User: How does a small helical protein grip a surface where oily side chains lie among charges and histidines, spread over helices and loops? The site is on a cytochrome c domain-containing protein from Nitrosomonadales.

The target sequence is: MNAALPAPSPESIAARKLDPEKIKHGAAVYGKNCASCHGPNGEAMTNWREQGADGRYPPPPLDGSAHAWHHSTATLERMIREGSPDGGMPAWNGKLSDQEIGDVIVWIKTLWPDEIYDIWYKEIEGKQK

The starting binder, a 63-residue minibinder, is: QDPDYSPEMQALLDRLERKAEALYQRIRASSSPRSPEGRRLRRRYRRLLREYLAQIEEWRRRQ

Computed backbone of the complex, before any changes:
């Protein structure tokens, strides 16, 4: 397991105005469905940058140390619903409800450092191209 | 879904990612995050994150 990035303070997370009930529900859904692959704190495995022997990429970190924060909420929802083309990330459409998928993403957003969240909010989510 | 980066681009992104991680850990290990030094570290971190994002956007434009 990778060492997780230090989590933002509760005060920082509260300032983002994310729904506390969605955070709580998203954490539970994440722990049940996602943590076995992405790590309990979104930190992934140490070898996540290395393609596996089967040609697939390992699950990446979700905690801001890699690519998740490059995508809008809508794009993240689609990626969870459809899974990855190589099959390493399963498709979750039909396995998790729209609400469960949305709430997992709300919880993932709480993992991101303030600096990443601010850039993401203003320049990626806010631009929505 | 992330694009398939060239080996050269992947190496650049890996270097920027590692630098960003190290800088963030220095920021969080600092005993005085609101000090002038802490603020300098946070500004450098934001600049590095924007450089990283700009590299990805430039690569996407070339595709």
């Amino acid at each position: 397991m990778n060492a997780a990035l230090p989590a933002p303070s509760p005060e920082s997370i509260a300032a983002r105005k994310l729904d506390p009930e969605k955070i709580k529900h998203g954490a539970a859904v994440y722990g049940k469905n996602c943590a076995s692959c992405h790590g309990p704190n979104g930190e992934a495995m140490t070898n996540w940058r290395e393609q596996g022997a089967d040609g697939r990429y390992p699950p990446p970190p979700l905690d801001g140390s890699a690519h998740a924060w490059h995508h809008s909420t809508a794009t993240l929802e689609r990626m969870i619903r459809e899974g990855s083309p190589d099959g390493g990330m399963p498709a979750w459409n039909g396995k998790l409800s729209d609400q469960e998928i949305g709430d997992v993403i709300v919880w993932i957003k709480t993992l991101w450092p303030d600096e990443i969240y601010d850039i993401w909010y203003k320049e990626i989510e806010g631009k929505q191209k | 879904q992330d694009p398939d980066y060239s080996p050269e681009m992947q190496a650049l992104l890996d270097r920027l990612e590692r630098k960003a991680e190290a800088l963030y850990q220095r920021i969080r290990a600092s005993s005085s995050p609101r000090s002038p030094e802490g603020r300098r570290l946070r500004r450098r971190y934001r600049r590095l994150l924007r450089e990283y994002l700009a590299q990805i956007e430039e690569w996407r434009r070339r595709q």

Reply: It has to cover the oily patches while giving nearby polar groups partners to replace water. Every structure and binding effect here is a computational call, not a measurement.

The binder's first helix sets D14, E17 and R18 near target R49, and E21, Y24 and R28 along the target's L5–A7 stretch. On its second helix, R42, R46 and R50 pair with target E115, D118 and E123, while Y45, L49, Y52, L53 and I56 cover a surface running from target P113 to W69 and H70. This is our initial working design.

User: Does a mutant with R18K, E21R and R46Q gain or lose affinity?

Reply: It is predicted to lose a great deal. Binder R18 sits near the like charge of target R49, E21 touches target L5, and R46 forms a salt bridge with target D118. Losing that bridge or adding positive charge could hurt, but the mutant has no reliable pose and the mutations cannot be separated.

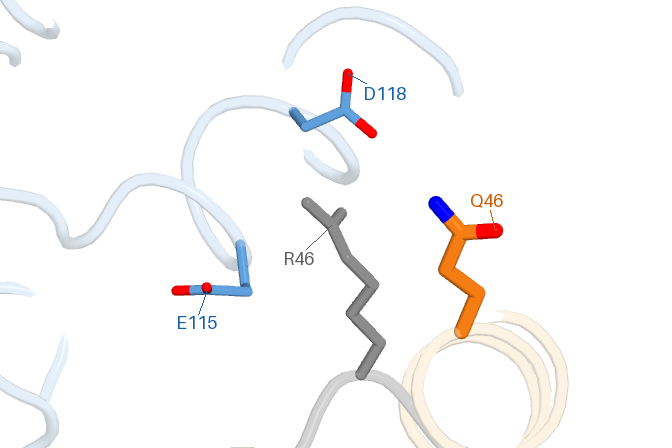
R46Q beside target E115 and D118, with the old side chain gray, the new one orange and target residues blue. Only one of the repeated predictions is pictured each time, with dashes for its possible hydrogen bonds; some don't hold up in repeat predictions, and the text doesn't count them.

User: Does Y45F improve binding over the working design?

Reply: No, predicted binding declines. Binder Y45, on the second helix, lies against target P113 and E115. Phenylalanine keeps the ring and drops the hydroxyl, so that polar tip may matter, although the mutant's placement is too uncertain to show how.

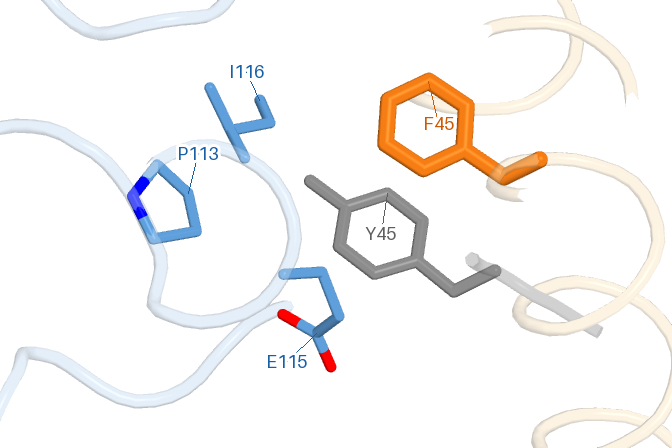
Y45F with target P113, E115 and I116.

User: Is D2F an improvement or a liability?

Reply: A serious predicted liability. D2, in the binder's N-terminal loop, only grazes target H67 and H71. With phenylalanine there, no dependable pose emerges, and such faint original contacts do not explain so large a drop.

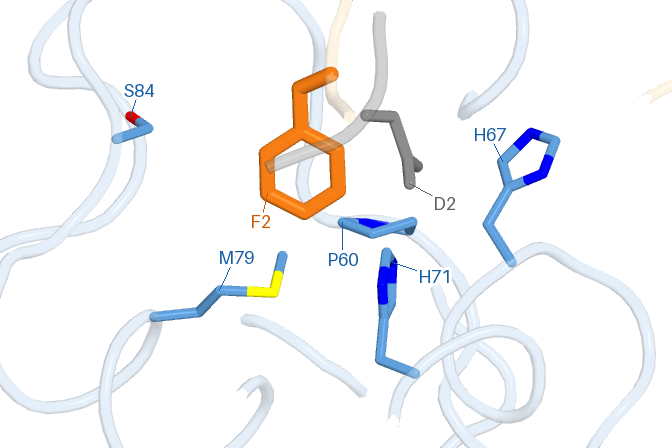
D2F, laid onto the earlier design's pose, with target P60, H67, H71, M79 and S84.

User: Is the combination of Y24A, L53A and I56T a gain, a loss or neutral?

Reply: A predicted loss. Binder Y24 covers target L5, P6 and P113 and hydrogen-bonds to the P6 backbone; L53 meets target W69 and I124, and I56 meets target H70. Smaller side chains plausibly leave these surfaces exposed, but the pose is unresolved and no single mutation can be blamed.

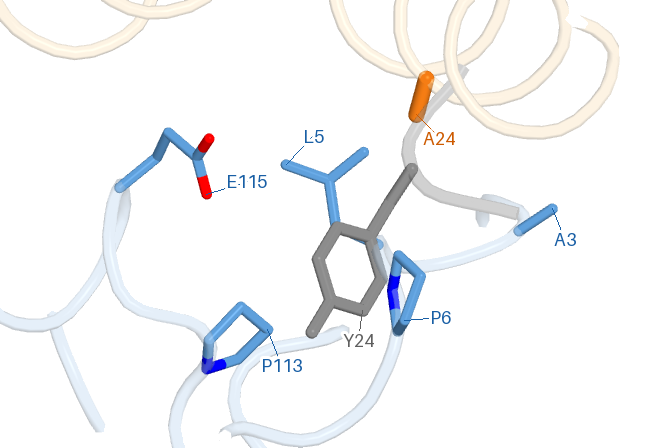
Y24A with target A3, L5, P6, P113 and E115.

User: Are E21W, R50L and R60Q together harmful or helpful?

Reply: Helpful, by prediction, and all three enter the working design. Binder E21 touches only target L5, whereas W21 spreads across L5, D63, G64, S65 and P113. L50 stays against target I119 but gives up the arginine's salt bridge to E123, and Q60 loses a faint touch on target H71.

Elsewhere, binder E17 reaches target A66 and Q25 reaches L5, while Y24 lets go of P6. The broad tryptophan ring is an appealing explanation, though nothing isolates its contribution.

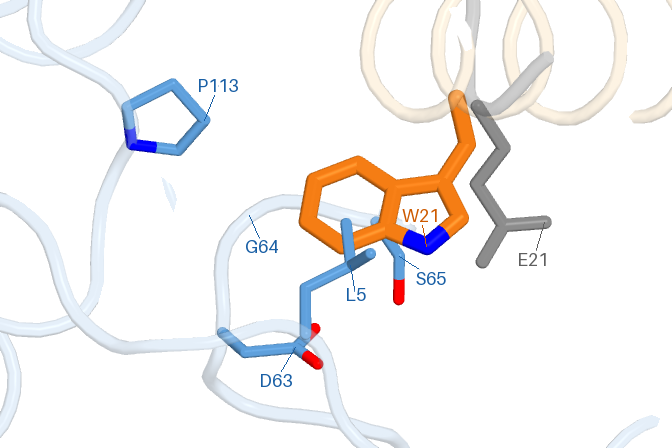
E21W with target L5, D63, G64, S65 and P113.

User: Do E17N, Q25N and L49V raise or lower affinity?

Reply: They lower predicted affinity sharply. Binder E17 pairs with target R49, Q25 touches target L5, and binder L49 nestles among target W69, E115, I116 and I119. Each replacement is shorter, so lost reach is a reasonable guess, with no trustworthy pose to confirm it.

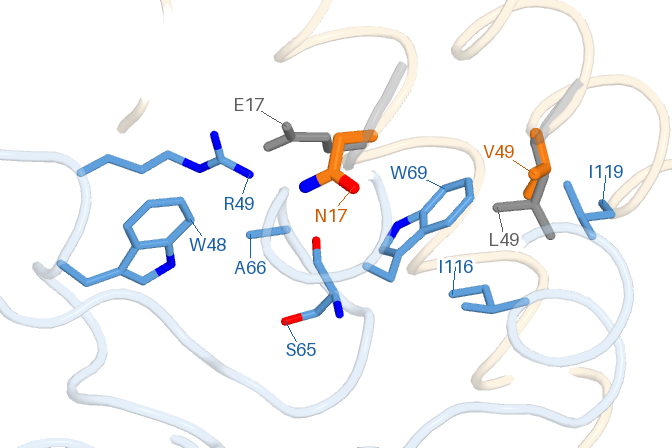
L49V and E17N, laid onto the earlier design's pose, with target W48, R49, S65, A66, W69, I116 and I119.

User: Is binding improved by Y45F in the present working design?

Reply: No, predicted binding falls steeply. Both rings rest on target P113, E115 and I116, so the contacts do not account for it. Two losses in different backgrounds suggest that the binder's hydroxyl matters, perhaps because it suits the polar surroundings of E115.

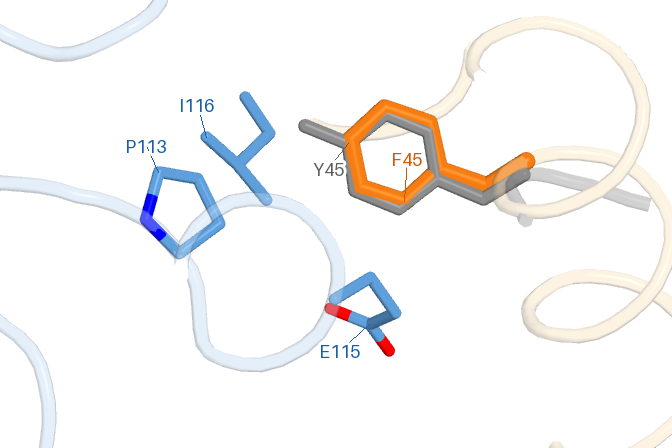
Y45F against target P113, E115 and I116.

User: Is Y24R an asset or a liability?

Reply: A major liability in the prediction. Binder Y24 lies on target L5 and P113, both nonpolar. A flexible, charged arginine is probably a poor substitute for a flat ring there, though the mutant settles into no convincing pose.

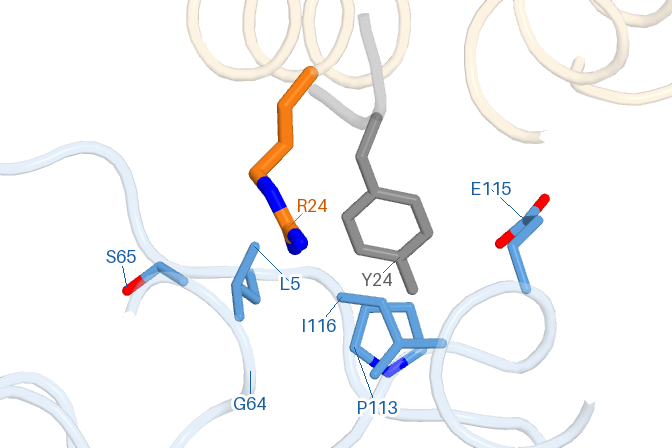
Y24R with target L5, G64, S65, P113, E115 and I116.

User: How would you label Y5M with Y45V and I56V: gain, loss or neutral?

Reply: A large predicted loss. Binder Y5, in the loop, brushes target H70, I56 rests against it, and Y45 covers target P113, E115 and I116. Given the Y45F results, removing that tyrosine is the natural suspect, but the pose is uncertain and the other mutations may contribute.

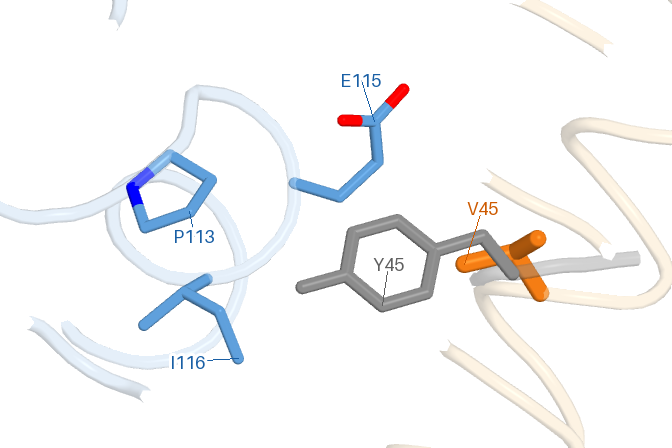
Y45V with target P113, E115 and I116.

User: Does D2E harm or help the complex?

Reply: It is predicted to do considerable harm. In this working design, binder D2 hydrogen-bonds to target H67 and H71, while E2 finds no lasting partner. Binder D14 also loses its salt bridge to target R49, and E17 leaves target A66. The charge is unchanged, so the extra length may disturb how this end of the binder sits.

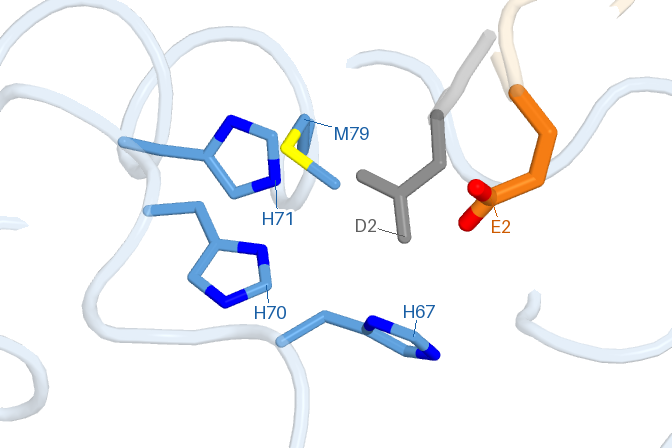
D2E with target H67, H70, H71 and M79.

User: Is affinity gained or lost with E17D?

Reply: Much of the predicted affinity is lost. Binder D17 still touches target A66 but no longer forms the salt bridge to target R49. New contacts from binder L13 and Y52 to target H67 do not compensate. Aspartate seems too short for this first-helix position, which also fits the earlier mutant containing E17N.

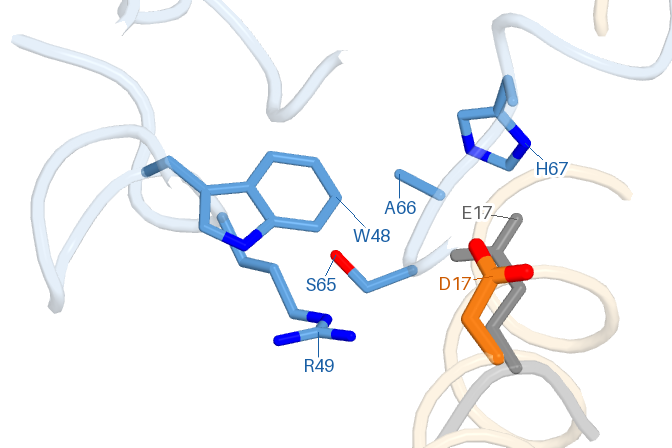
E17D with target W48, R49, S65, A66 and H67.

User: Does R28V bind better than the working design?

Reply: Yes, predicted binding improves, and R28V is carried forward. Binder R28 hydrogen-bonds to the backbone of target P6 and A7, whereas V28 simply rests against P6. A compact nonpolar group may suit the proline, and exposed hydrogen bonds may be worth little when water can supply them too.

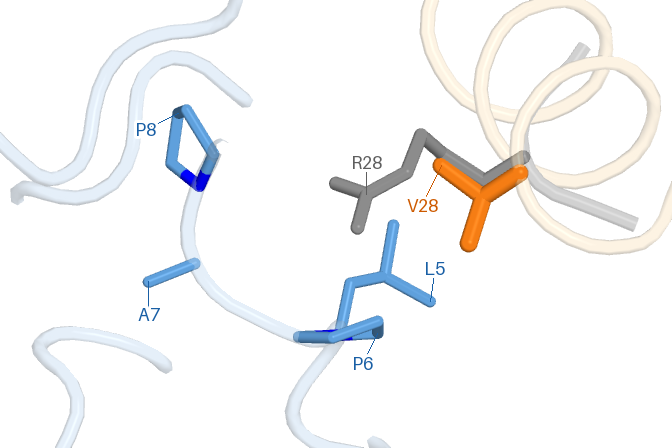
R28V with target L5, P6, A7 and P8.

User: Does D4M improve binding, or is it a liability?

Reply: Neither; it is predicted to be about neutral and is not kept. Neither side chain at this binder loop position holds on to the target. A salt bridge appears between binder E57 and target K129, without evident benefit.

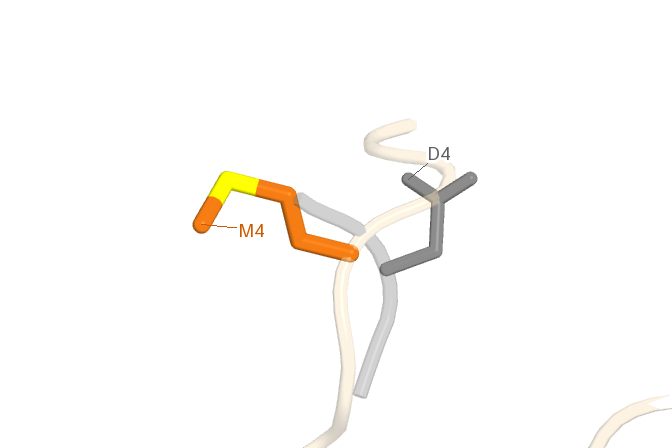
D4M, with no target residue close enough to be drawn.

User: With V28 in place, is Y24R a gain, a loss or neutral?

Reply: A heavy predicted loss. Binder R24 keeps target L5 but trades P113 for S65. Although V28 picks up L5, binder W21 loses target L5 and D63, and D14 loses its salt bridge to target R49. The tyrosine may therefore help seat the whole first helix.

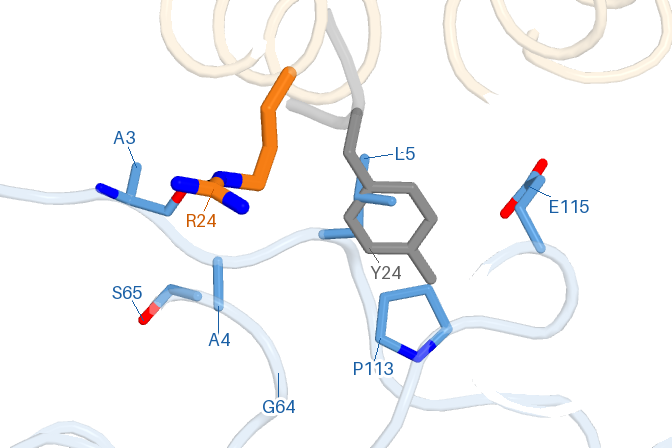
Y24R with target A3, A4, L5, G64, S65, P113 and E115.

User: Is a mutant combining D2F, D4M and Y52E harmful or helpful to the complex?

Reply: Helpful, according to the prediction, and it becomes the working design. Binder D2 only skims target H67, H70 and H71 here, while F2 settles on target M79, G83, S84 and P85, a plausible bed for a ring. M4 has no persistent contact. Binder E52 keeps the tyrosine's hydrogen bond and contact with target H70 but gives up W69.

D4M alone is neutral, which points toward the other two mutations without separating them. D2F alone fares badly in the starting design, so any benefit from it seems to depend on the surrounding sequence.

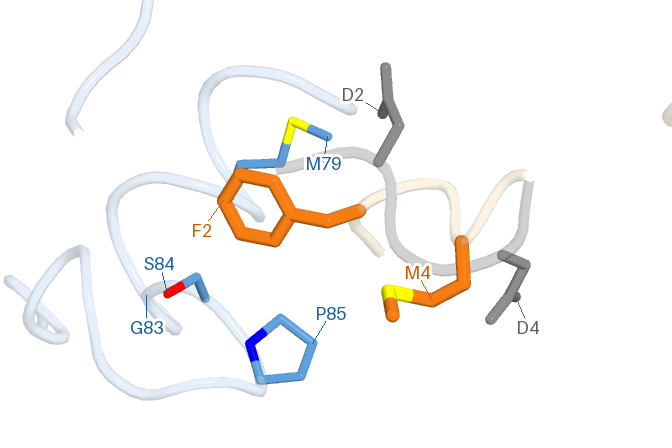
D2F and D4M, with the old binder laid onto the new pose, beside target M79, G83, S84 and P85.

User: Does E17Q gain or lose affinity?

Reply: It gains predicted affinity and joins the working design. Binder Q17 replaces the salt bridge to target R49 with hydrogen bonds to both R49 and H67, and stays against A66. Binder L13 also meets H67. Glutamine has glutamate's reach, and its amide both donates and accepts hydrogen bonds. Taken with E17D, this suggests length matters more here than charge.

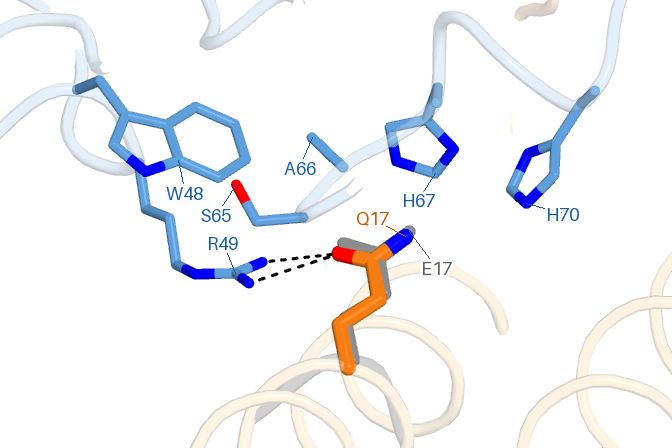
E17Q with target W48, R49, S65, A66, H67 and H70.

User: Is binding any better with R18Q?

Reply: No, predicted binding is on a par, so R18 stays. Binder Q18 removes the like charge near target R49 and makes only glancing contact with it. The repulsion apparently costs little, perhaps because water and binder D14 offset it.

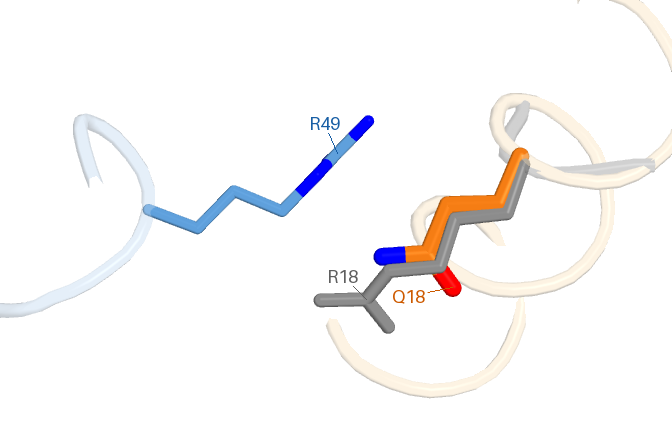
R18Q beside target R49.

User: Are D14A, Q25R and L53W together an improvement or a liability?

Reply: Neither; the prediction is about level, and they are not adopted. Binder A14 touches target R49 without the salt bridge, and R25 reaches target L5, where Q25 by now has no stable contact. W53 keeps target I124 and exchanges E123 for W69 and H70, while binder E52 gains W69 and L49 loses it. Gains and losses may cancel, or each may be small.

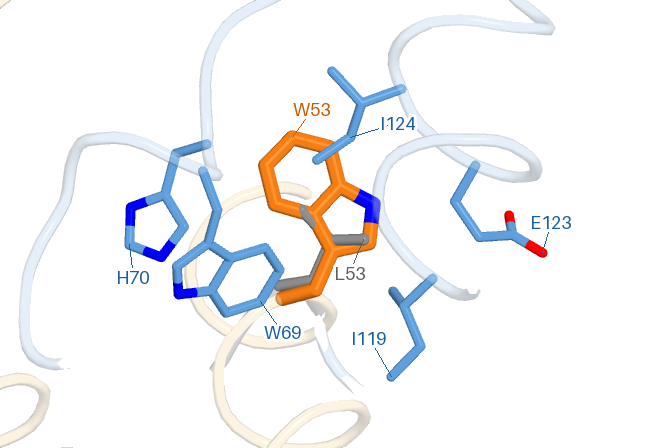
L53W with target W69, H70, I119, E123 and I124.

User: Which design comes out best overall?

Reply: The working design carrying D2F, D4M, E17Q, E21W, R28V, R50L, Y52E and R60Q. It is predicted to bind far better than the starting design, and its interface is modelled with confidence.

Its sequence is: QFPMYSPEMQALLDRLQRKAWALYQRIVASSSPRSPEGRRLRRRYRRLLLEELAQIEEWQRRQ

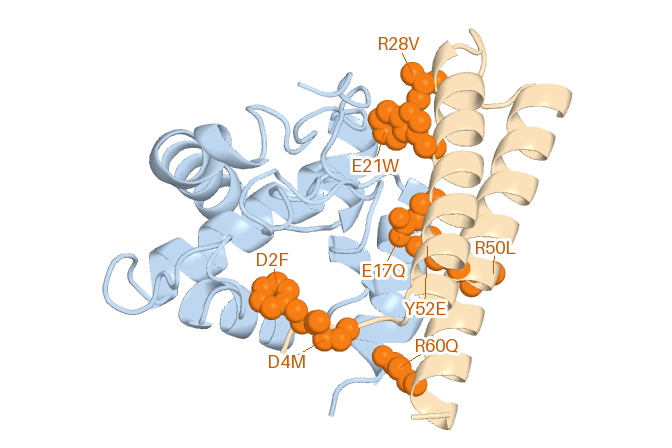
The whole final complex, with the target pale blue, the binder pale orange and side chains that differ from the start as orange spheres.

User: What does this target want from a binder?

Reply: The predictions favor tyrosine at binder position 24, across target L5 and P113, and at 45, over target P113, E115 and I116. They also favor a compact nonpolar residue at 28 against target P6, and a polar side chain of glutamine's length at 17 to reach target R49 and H67. Single mutations support each of these choices.

Less directly, they favor W21 by target L5 and S65, F2 on target M79 and P85, L50 on target I119 and E52 at target H70, all introduced in combinations. Binder L49, L53 and I56 supply nonpolar cover around target W69, H70, I116, I119 and I124, while R42 and R46 pair with target E115 and D118, though none of these is tested alone. Binder positions 4 and 18 look tolerant.

The predictions argue against shortening residue 17, putting arginine at 24, removing the hydroxyl at 45 or placing glutamate at 2. Keeping a charge is no guarantee of keeping predicted affinity: this site appears to reward reach and fit more than extra salt bridges.